Mutating a minibinder against a thioesterase domain

The starting design was a 68-residue minibinder with a helix and three strands, and it had no reliably predicted way of sitting on its target, a thioesterase domain-containing protein from Betaproteobacteria. Every structure and every effect on binding described here was computed, and none was measured.

Target sequence: MLGAMLDDVTAVLVTATLEPGAFCATLSLNTSFLAPAGVGTLNGRASFERRGANICNVRGEIWQGDTLVASAAAVCMVRRPRQAAAQVRPDR

Starting design: QRILEQFKVPFGPKPSEKQMEEFRRVARRHLKEADEDPNYELVLYITYPVDEDGKPRTAREIALEPLN

Predicted complex (target, then binder):
């Protein structure tokens, strides 16, 4: 569950910064489990460590209250479907 | 200062293309500042309301926030 949340929050951040039709594929997700989570709301947080044209390095975190429960370093590749790429020349 | 824009997104495999377009619109407003101001970090938050069984509920909240 926590790994899927970390993948989710990091991928959504990257995809939101891309042109319409583009998205990211997670190449690696290096996860650390730092504390147990209790019942209740979990908060995911993602931010860029590096935002490249084709490769992004993204830090992800899962918090519960003031407790950092899990973190991840994600490497995401930008994917551009044929339709989206017709207007943009990707650096692949 | 802080800028919070929040969206409610059904929990599931991925946000729809229409929802992603909304996120892109919000993110685009902030990306230029984030690239130009070292004190302006774009952060995405997702809130996962988790039930008593530890399963994500059907809705989550997403917010974009600049950090100073």
């Amino acid at each position: 569950m926590l790994g899927a949340m970390l993948d989710d929050v990091t991928a959504v951040l990257v995809t939101a910064t891309l042109e319409p039709g583009a998205f990211c594929a997670t190449l690696s997700l290096n996860t650390s489990f730092l504390a147990p989570a209790g019942v209740g709301t979990l908060n995911g947080r993602a931010s860029f460590e590096r935002r490249g044209a084709n490769i992004c390095n993204v830090r992800g975190e899962i918090w519960q209250g003031d407790t950092l429960v899990a973190s991840a370093a994600a490497v995401c590749m930008v994917r551009r479907p044929r339709q989206a790429a017709a207007q943009v020349r990707p650096d692949r | 200062q802080r800028i919070l824009e929040q969206f409610k997104v059904p929990f599931g495999p991925k946000p729809s293309e229409k929802q992603m377009e909304e996120f892109r619109r919000v993110a685009r407003r902030h990306l230029k500042e984030a690239d130009e101001d070292p004190n302006y970090e774009l952060v995405l938050y997702i809130t996962y309301p988790v039930d008593e069984d530890g399963k994500p509920r059907t809705a989550r909240e997403i917010a974009l926030e600049p950090l100073n």

Each mutant was compared with the best design up to that point, which we will call the parent sequence.

The first mutant carried I46Y, in the binder's second strand, and its predicted affinity stood about level with that of the starting design. Neither version settled into a dependable pose, so there were no contacts to compare. The mutation was left behind.

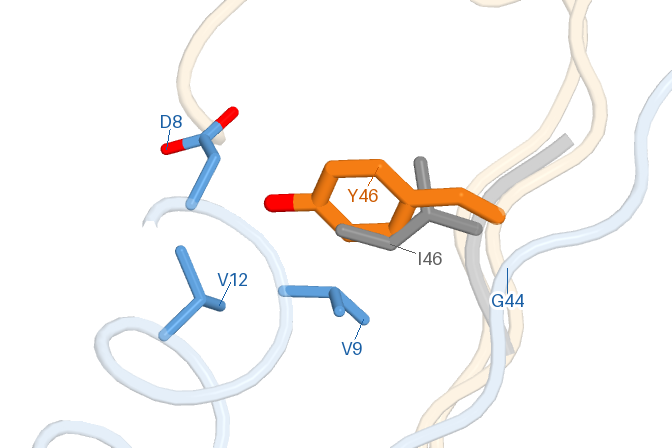
I46Y near target Asp8, Val9, Val12 and Gly44, with the old side chain gray, the new one orange and target residues blue. The close-ups each come from a single predicted structure, whose polar contacts are dashed; only those that persist from model to model count as bonds in the text.

With R24W, I46W and I62Y applied together, binding was predicted to be reduced. These put large aromatic rings on the helix, the second strand and the third strand. The pose remained uncertain, so no contact explained the loss, and the starting design stayed.

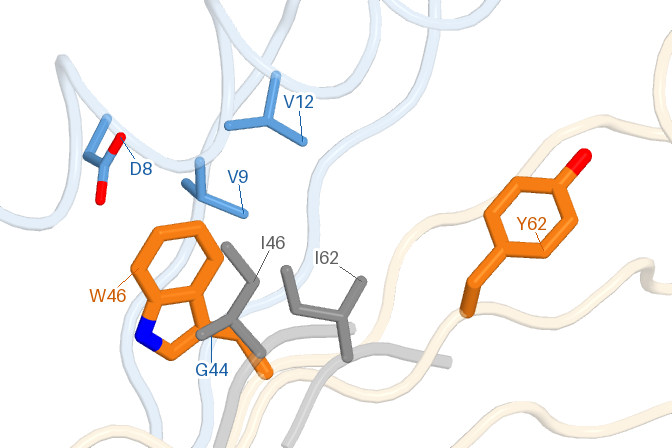
I46W and I62Y, with target Asp8, Val9, Val12 and Gly44.

When P49E was introduced into the second strand, modelled binding improved greatly. A well-defined pose appeared, in which the binder's Glu49 made a hydrogen bond to target Thr41 and its second strand paired with a target strand. Proline has no backbone NH and fits poorly in most strands, so removing it may have mattered as much as adding the carboxylate. This mutant became the parent sequence.

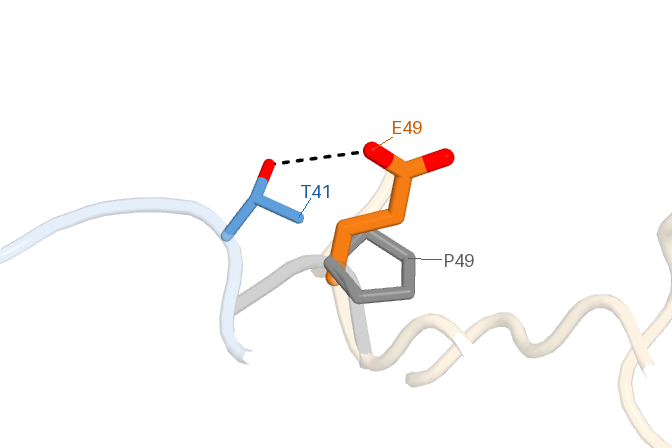
P49E, with target Thr41.

On this new background, I46Y gave a predicted affinity below that of the parent sequence. The binder's Ile46 had rested against Val9 and Val12 of the target helix. Tyrosine kept the backbone hydrogen bond to target Gly44 and the contact with Val9, but traded Val12 for Met5 and Gly44. Elsewhere, binder Tyr48 lost its hydrogen bond to target Asp8, and binder Phe23 left target Ala16. The ring probably fitted this hydrophobic patch less well than the compact, branched isoleucine, which we kept.

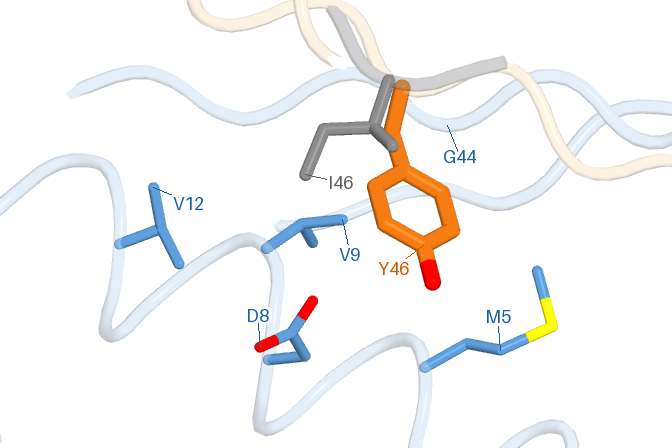
I46Y, with target Met5, Asp8, Val9, Val12 and Gly44.

With I62V in the third strand, computed binding was reduced. The binder's Ile62 had only grazed target Leu13, and valine made no lasting contact. The interface shifted: among other changes, binder Arg60 gained a salt bridge to target Asp8, while binder Glu65 lost one to target Arg45. The missing methyl group may have loosened the binder's own packing. Ile62 stayed.

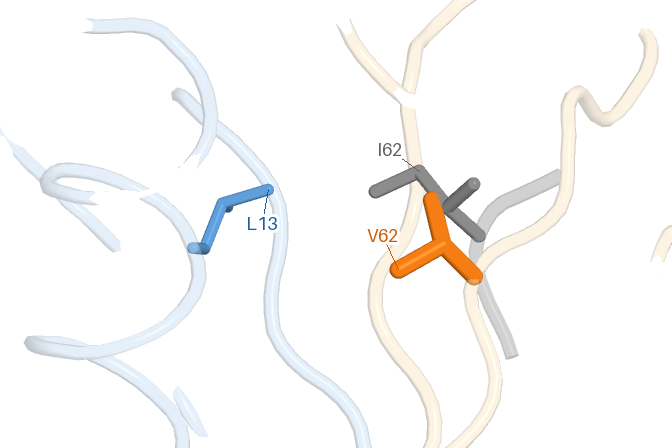
I62V, with target Leu13.

When L44K was introduced, predicted binding declined sharply. The binder's Leu44, in the second strand, had nestled against target Val9, Val12 and Leu13 while its backbone hydrogen-bonded to target Ala46. With lysine, the model could no longer place the binder with any certainty. Burying a charge among those hydrocarbon side chains would be costly, which is the likely explanation, and the mutant was discarded.

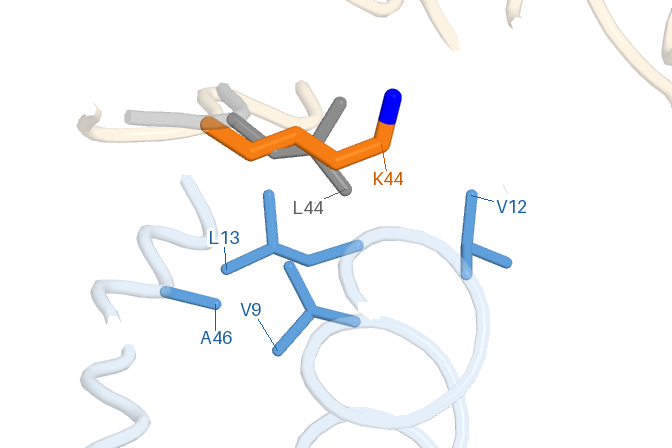
L44K, with target Val9, Val12, Leu13 and Ala46.

The combination of K18A, L44A and Y45I had an expected affinity below that of the parent sequence. Binder position 18, in the helix, made no regular contact either way. Ala44 kept the backbone bond to target Ala46 and still reached Leu13, but no longer Val9 or Val12. Binder Tyr45 had lain against target Arg45, which isoleucine merely brushed. Thinner packing along the strand was a plausible cause, though the mutations could not be judged separately. None was kept.

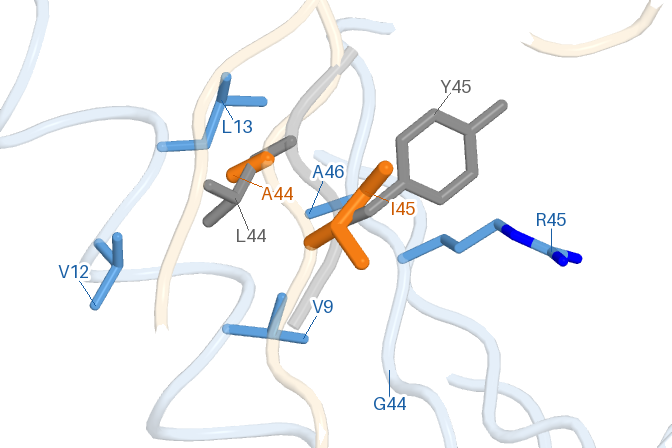
L44A and Y45I, with target Val9, Val12, Leu13, Gly44, Arg45 and Ala46.

With R24M in the binder's helix, binding was predicted to be reduced. Arginine had leaned on target Ala16, and methionine touched both Ala16 and Thr15. However, binder Phe23, Arg28 and Ile46 lost their respective contacts with target Ala16, Thr17 and Val12. New contacts elsewhere apparently did not compensate, perhaps because the helix sat differently. The arginine remained.

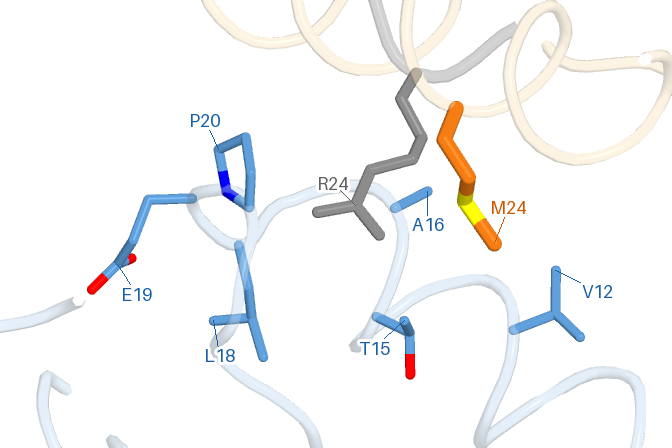
R24M, with target Val12, Thr15, Ala16, Leu18, Glu19 and Pro20.

When Y40L was introduced at the start of the second strand, modelled binding improved. Neither tyrosine nor leucine was in sustained contact with the target, so the interface offered no direct explanation. Leucine may have suited the binder's own fold better. This mutant, carrying P49E and Y40L, became the parent sequence.

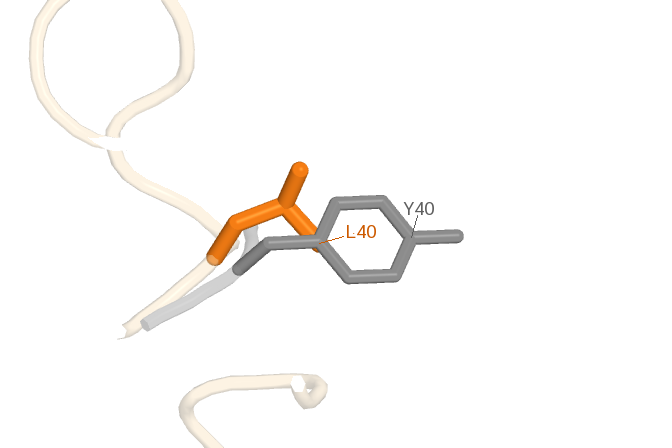
Y40L, with no target residue close enough to be drawn.

Predicted affinity after I3L, F7M and L42T stood far below that of the parent sequence. Binder positions 3 and 7, in the opening loop and first strand, stayed clear of the target. In the second strand, the binder's Leu42 had pressed against target Leu13, whereas the smaller, more polar threonine only skimmed target Ala46 and Ser47. Losing that hydrophobic contact could have hurt, but so could changes within the binder. All three were dropped.

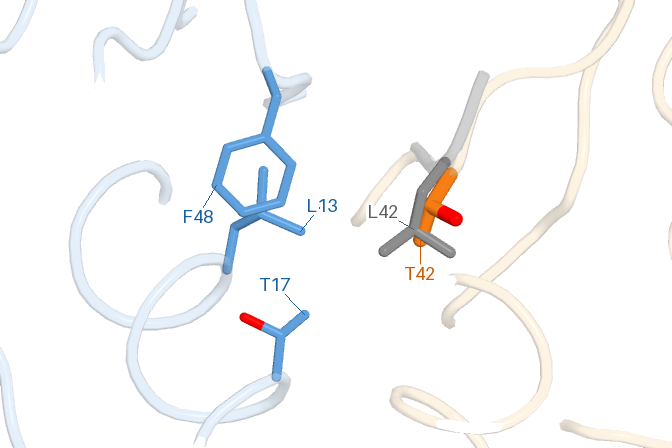
L42T, with target Leu13, Thr17 and Phe48.

With Y45I applied alone, computed binding was greatly reduced. In this parent sequence, the binder's Tyr45 both lay against target Arg45 and hydrogen-bonded to it. Isoleucine made only glancing contact with target Asn43, Gly44 and Arg45, and the salt bridge from binder Glu41 to that arginine disappeared, despite new contacts at binder Val50. A flat ring with a polar tip probably suited the arginine better than a branched hydrocarbon, and tyrosine stayed.

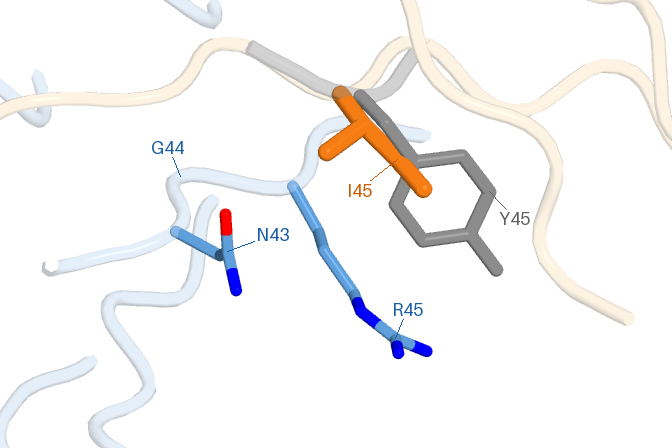
Y45I, with target Asn43, Gly44 and Arg45.

When Y45F was introduced, predicted binding fell steeply. The ring still rested on target Arg45, but without a hydroxyl it made no hydrogen bond. Binder Glu41 again lost its salt bridge to the arginine, turning to target Ser47. This suggested that the ring alone was insufficient here, and that the hydroxyl helped organize the polar groups around it. The mutation was not retained.

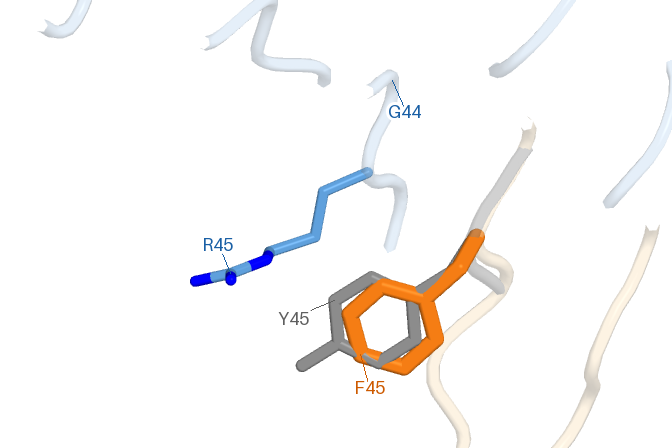
Y45F, with target Gly44 and Arg45.

Expected affinity after I62A stood far below that of the parent sequence. As with valine, only the faint contact with target Leu13 was lost at this position, which seemed too little to explain the result. Both shorter side chains had fared worse, consistent with the binder's Ile62 supporting the fold behind the interface. It was kept.

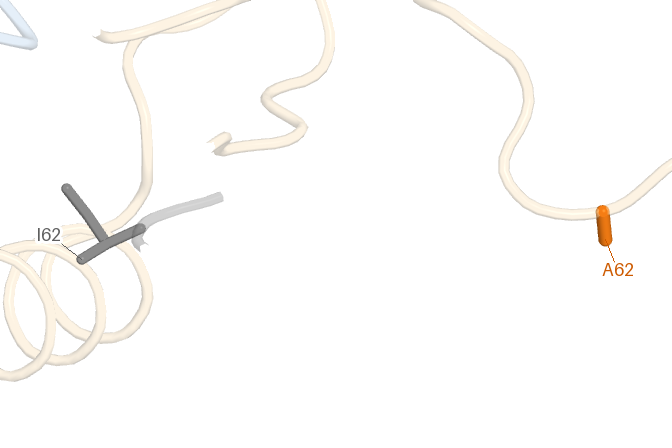
I62A, with the old binder laid onto the new pose and no target residue close enough to be drawn.

With Y45E applied, modelled binding was much reduced. Glutamate might seem a natural partner for target Arg45, but it only lay alongside it, with neither a salt bridge nor the tyrosine's hydrogen bond. The bridge from binder Glu41 vanished too, as it had with isoleucine and phenylalanine. An opposite charge was apparently no substitute for tyrosine's shape and reach, so the parent sequence stood.

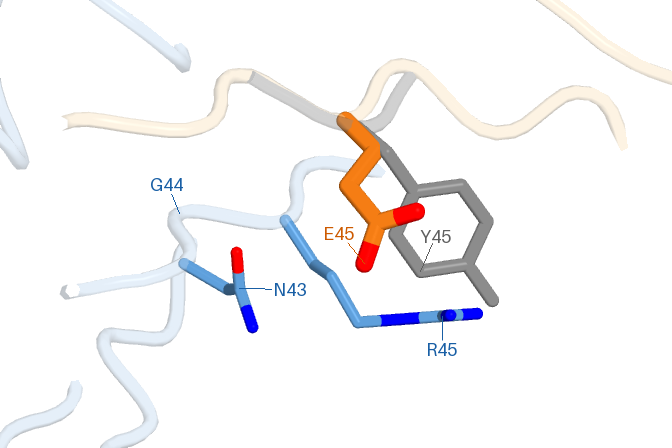
Y45E, with target Asn43, Gly44 and Arg45.

When L42F was introduced, predicted binding declined sharply. Where the binder's leucine had fitted against target Leu13, phenylalanine left the complex without a trustworthy pose. Both residues are hydrophobic, so the likely trouble was a rigid ring too bulky for the space. Leucine stayed.

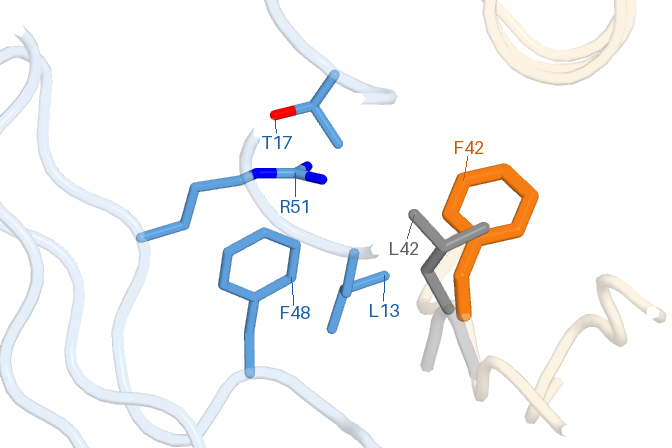
L42F, with target Leu13, Thr17, Phe48 and Arg51.

Computed affinity after L4V, in the first strand, stood below that of the parent sequence. Neither side chain engaged the target. Farther away, binder Arg60 left target Val12 and binder Arg28 met target Glu19, but these shifts did not clearly account for the loss. The mutant was set aside.

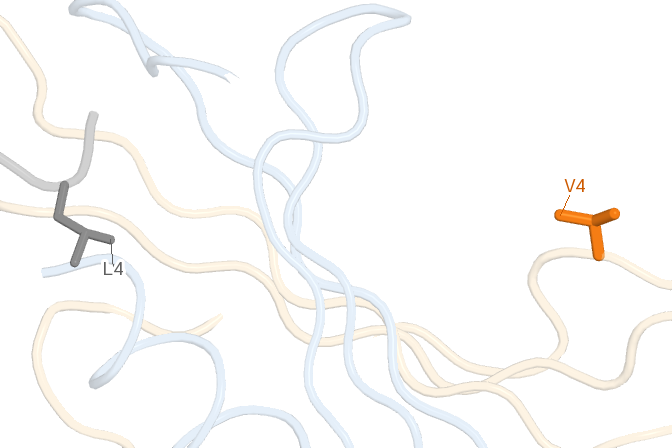
L4V, with the old binder laid onto the new pose and no target residue close enough to be drawn.

With L31A, K32R and E65L applied together, binding was predicted to be enhanced. In the binder's helix, Leu31 had touched target Thr17 and Arg51, and alanine kept only Thr17, while position 32 stayed off the interface. In the third strand, Glu65 gave up its salt bridge to target Arg45, which leucine scarcely reached. Binder Tyr45 also lost its hydrogen bond to that arginine, so the bond was not indispensable in every setting. Meanwhile, binder Glu41 settled against target Ser47, and binder Leu42 against target Phe48. This end of the strand may have seated more closely, but no single mutation could be credited. All three entered the parent sequence.

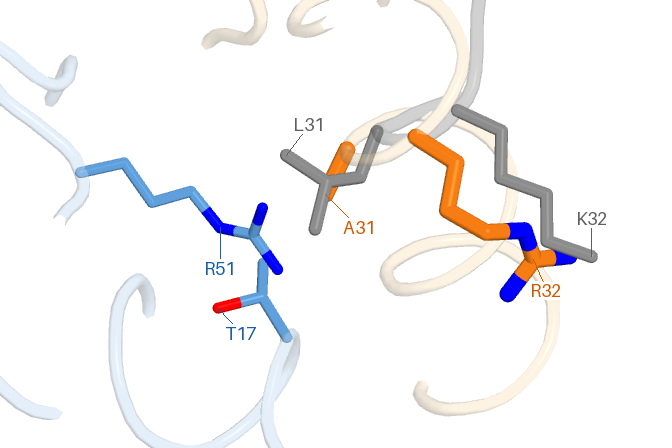
L31A and K32R, with target Thr17 and Arg51.

When Q6E was introduced into the first strand, modelled binding held roughly steady. Neither glutamine nor glutamate made a persistent contact, so the added charge presumably had little to act on. The parent sequence was unchanged.

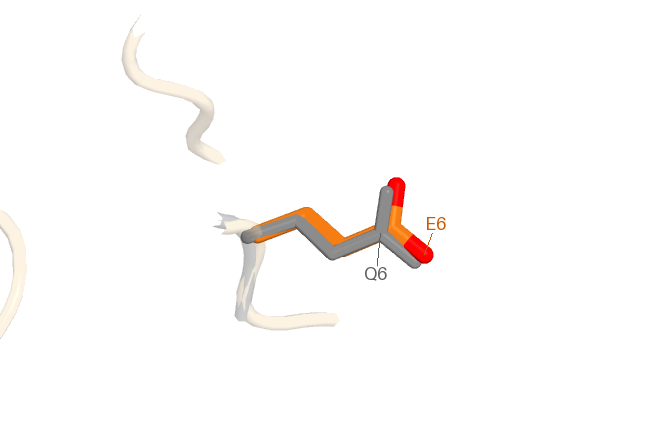
Q6E, with no target residue close enough to be drawn.

Predicted affinity after Q6E, P13G and E21R together stood far below that of the parent sequence. None of these binder positions held on to the target, and new contacts at binder Val50 and Glu52 did not explain the drop. Since Q6E alone had been neutral, suspicion fell on the more flexible loop at position 13, the reversed charge in the helix at position 21, or the combination. The mutant was discarded.

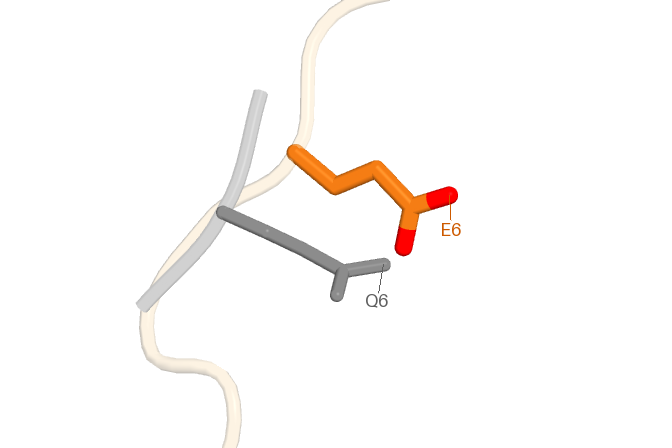
Q6E, with no target residue close enough to be drawn.

The best design overall therefore carried L31A, K32R, Y40L, P49E and E65L. It had a well-defined modelled interface and was predicted to bind far better than the starting design.

Final design: QRILEQFKVPFGPKPSEKQMEEFRRVARRHAREADEDPNLELVLYITYEVDEDGKPRTAREIALLPLN

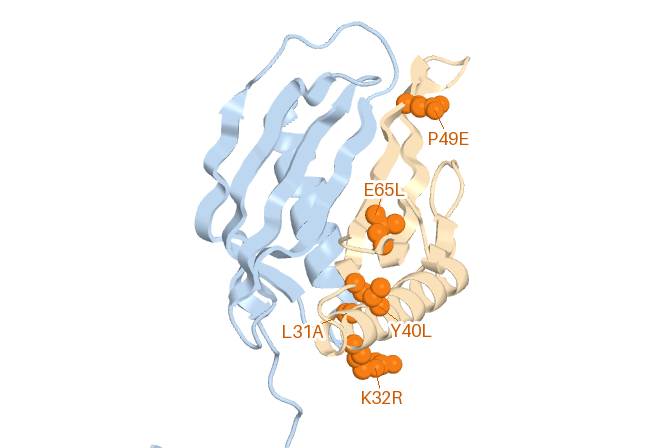
The whole final complex, with the target pale blue, the binder pale orange and the side chains that differ from the start as orange spheres.

So what did this target want? Above all, the predictions favored a binder strand running along its own, with backbone hydrogen bonds from binder Leu44, Ile46 and Tyr48 to target Ala46, Gly44 and Leu42, respectively. On one face of that strand, they favored medium-sized aliphatic residues, binder Leu42, Leu44 and Ile46, covering target Val9, Val12 and Leu13. Beyond these, binder Tyr48 lay against target Met5 and hydrogen-bonded to Asp8. On the other face, the preferred arrangement put binder Tyr45 and Glu41 at target Arg45, with binder Thr47 at target Asn43 and binder Glu49 beside target Thr41. The binder's helix completed the interface by covering target Ala16 and Thr17, with its Asp35 forming a salt bridge to target Arg51.

The predictions disfavored proline at binder position 49, a positive charge at 44, aromatic bulk at 42 or 46, methionine at 24 and every replacement tried for Tyr45. They also favored keeping the binder's Leu4 and Ile62 at full size, even though these residues had little or no contact with the target.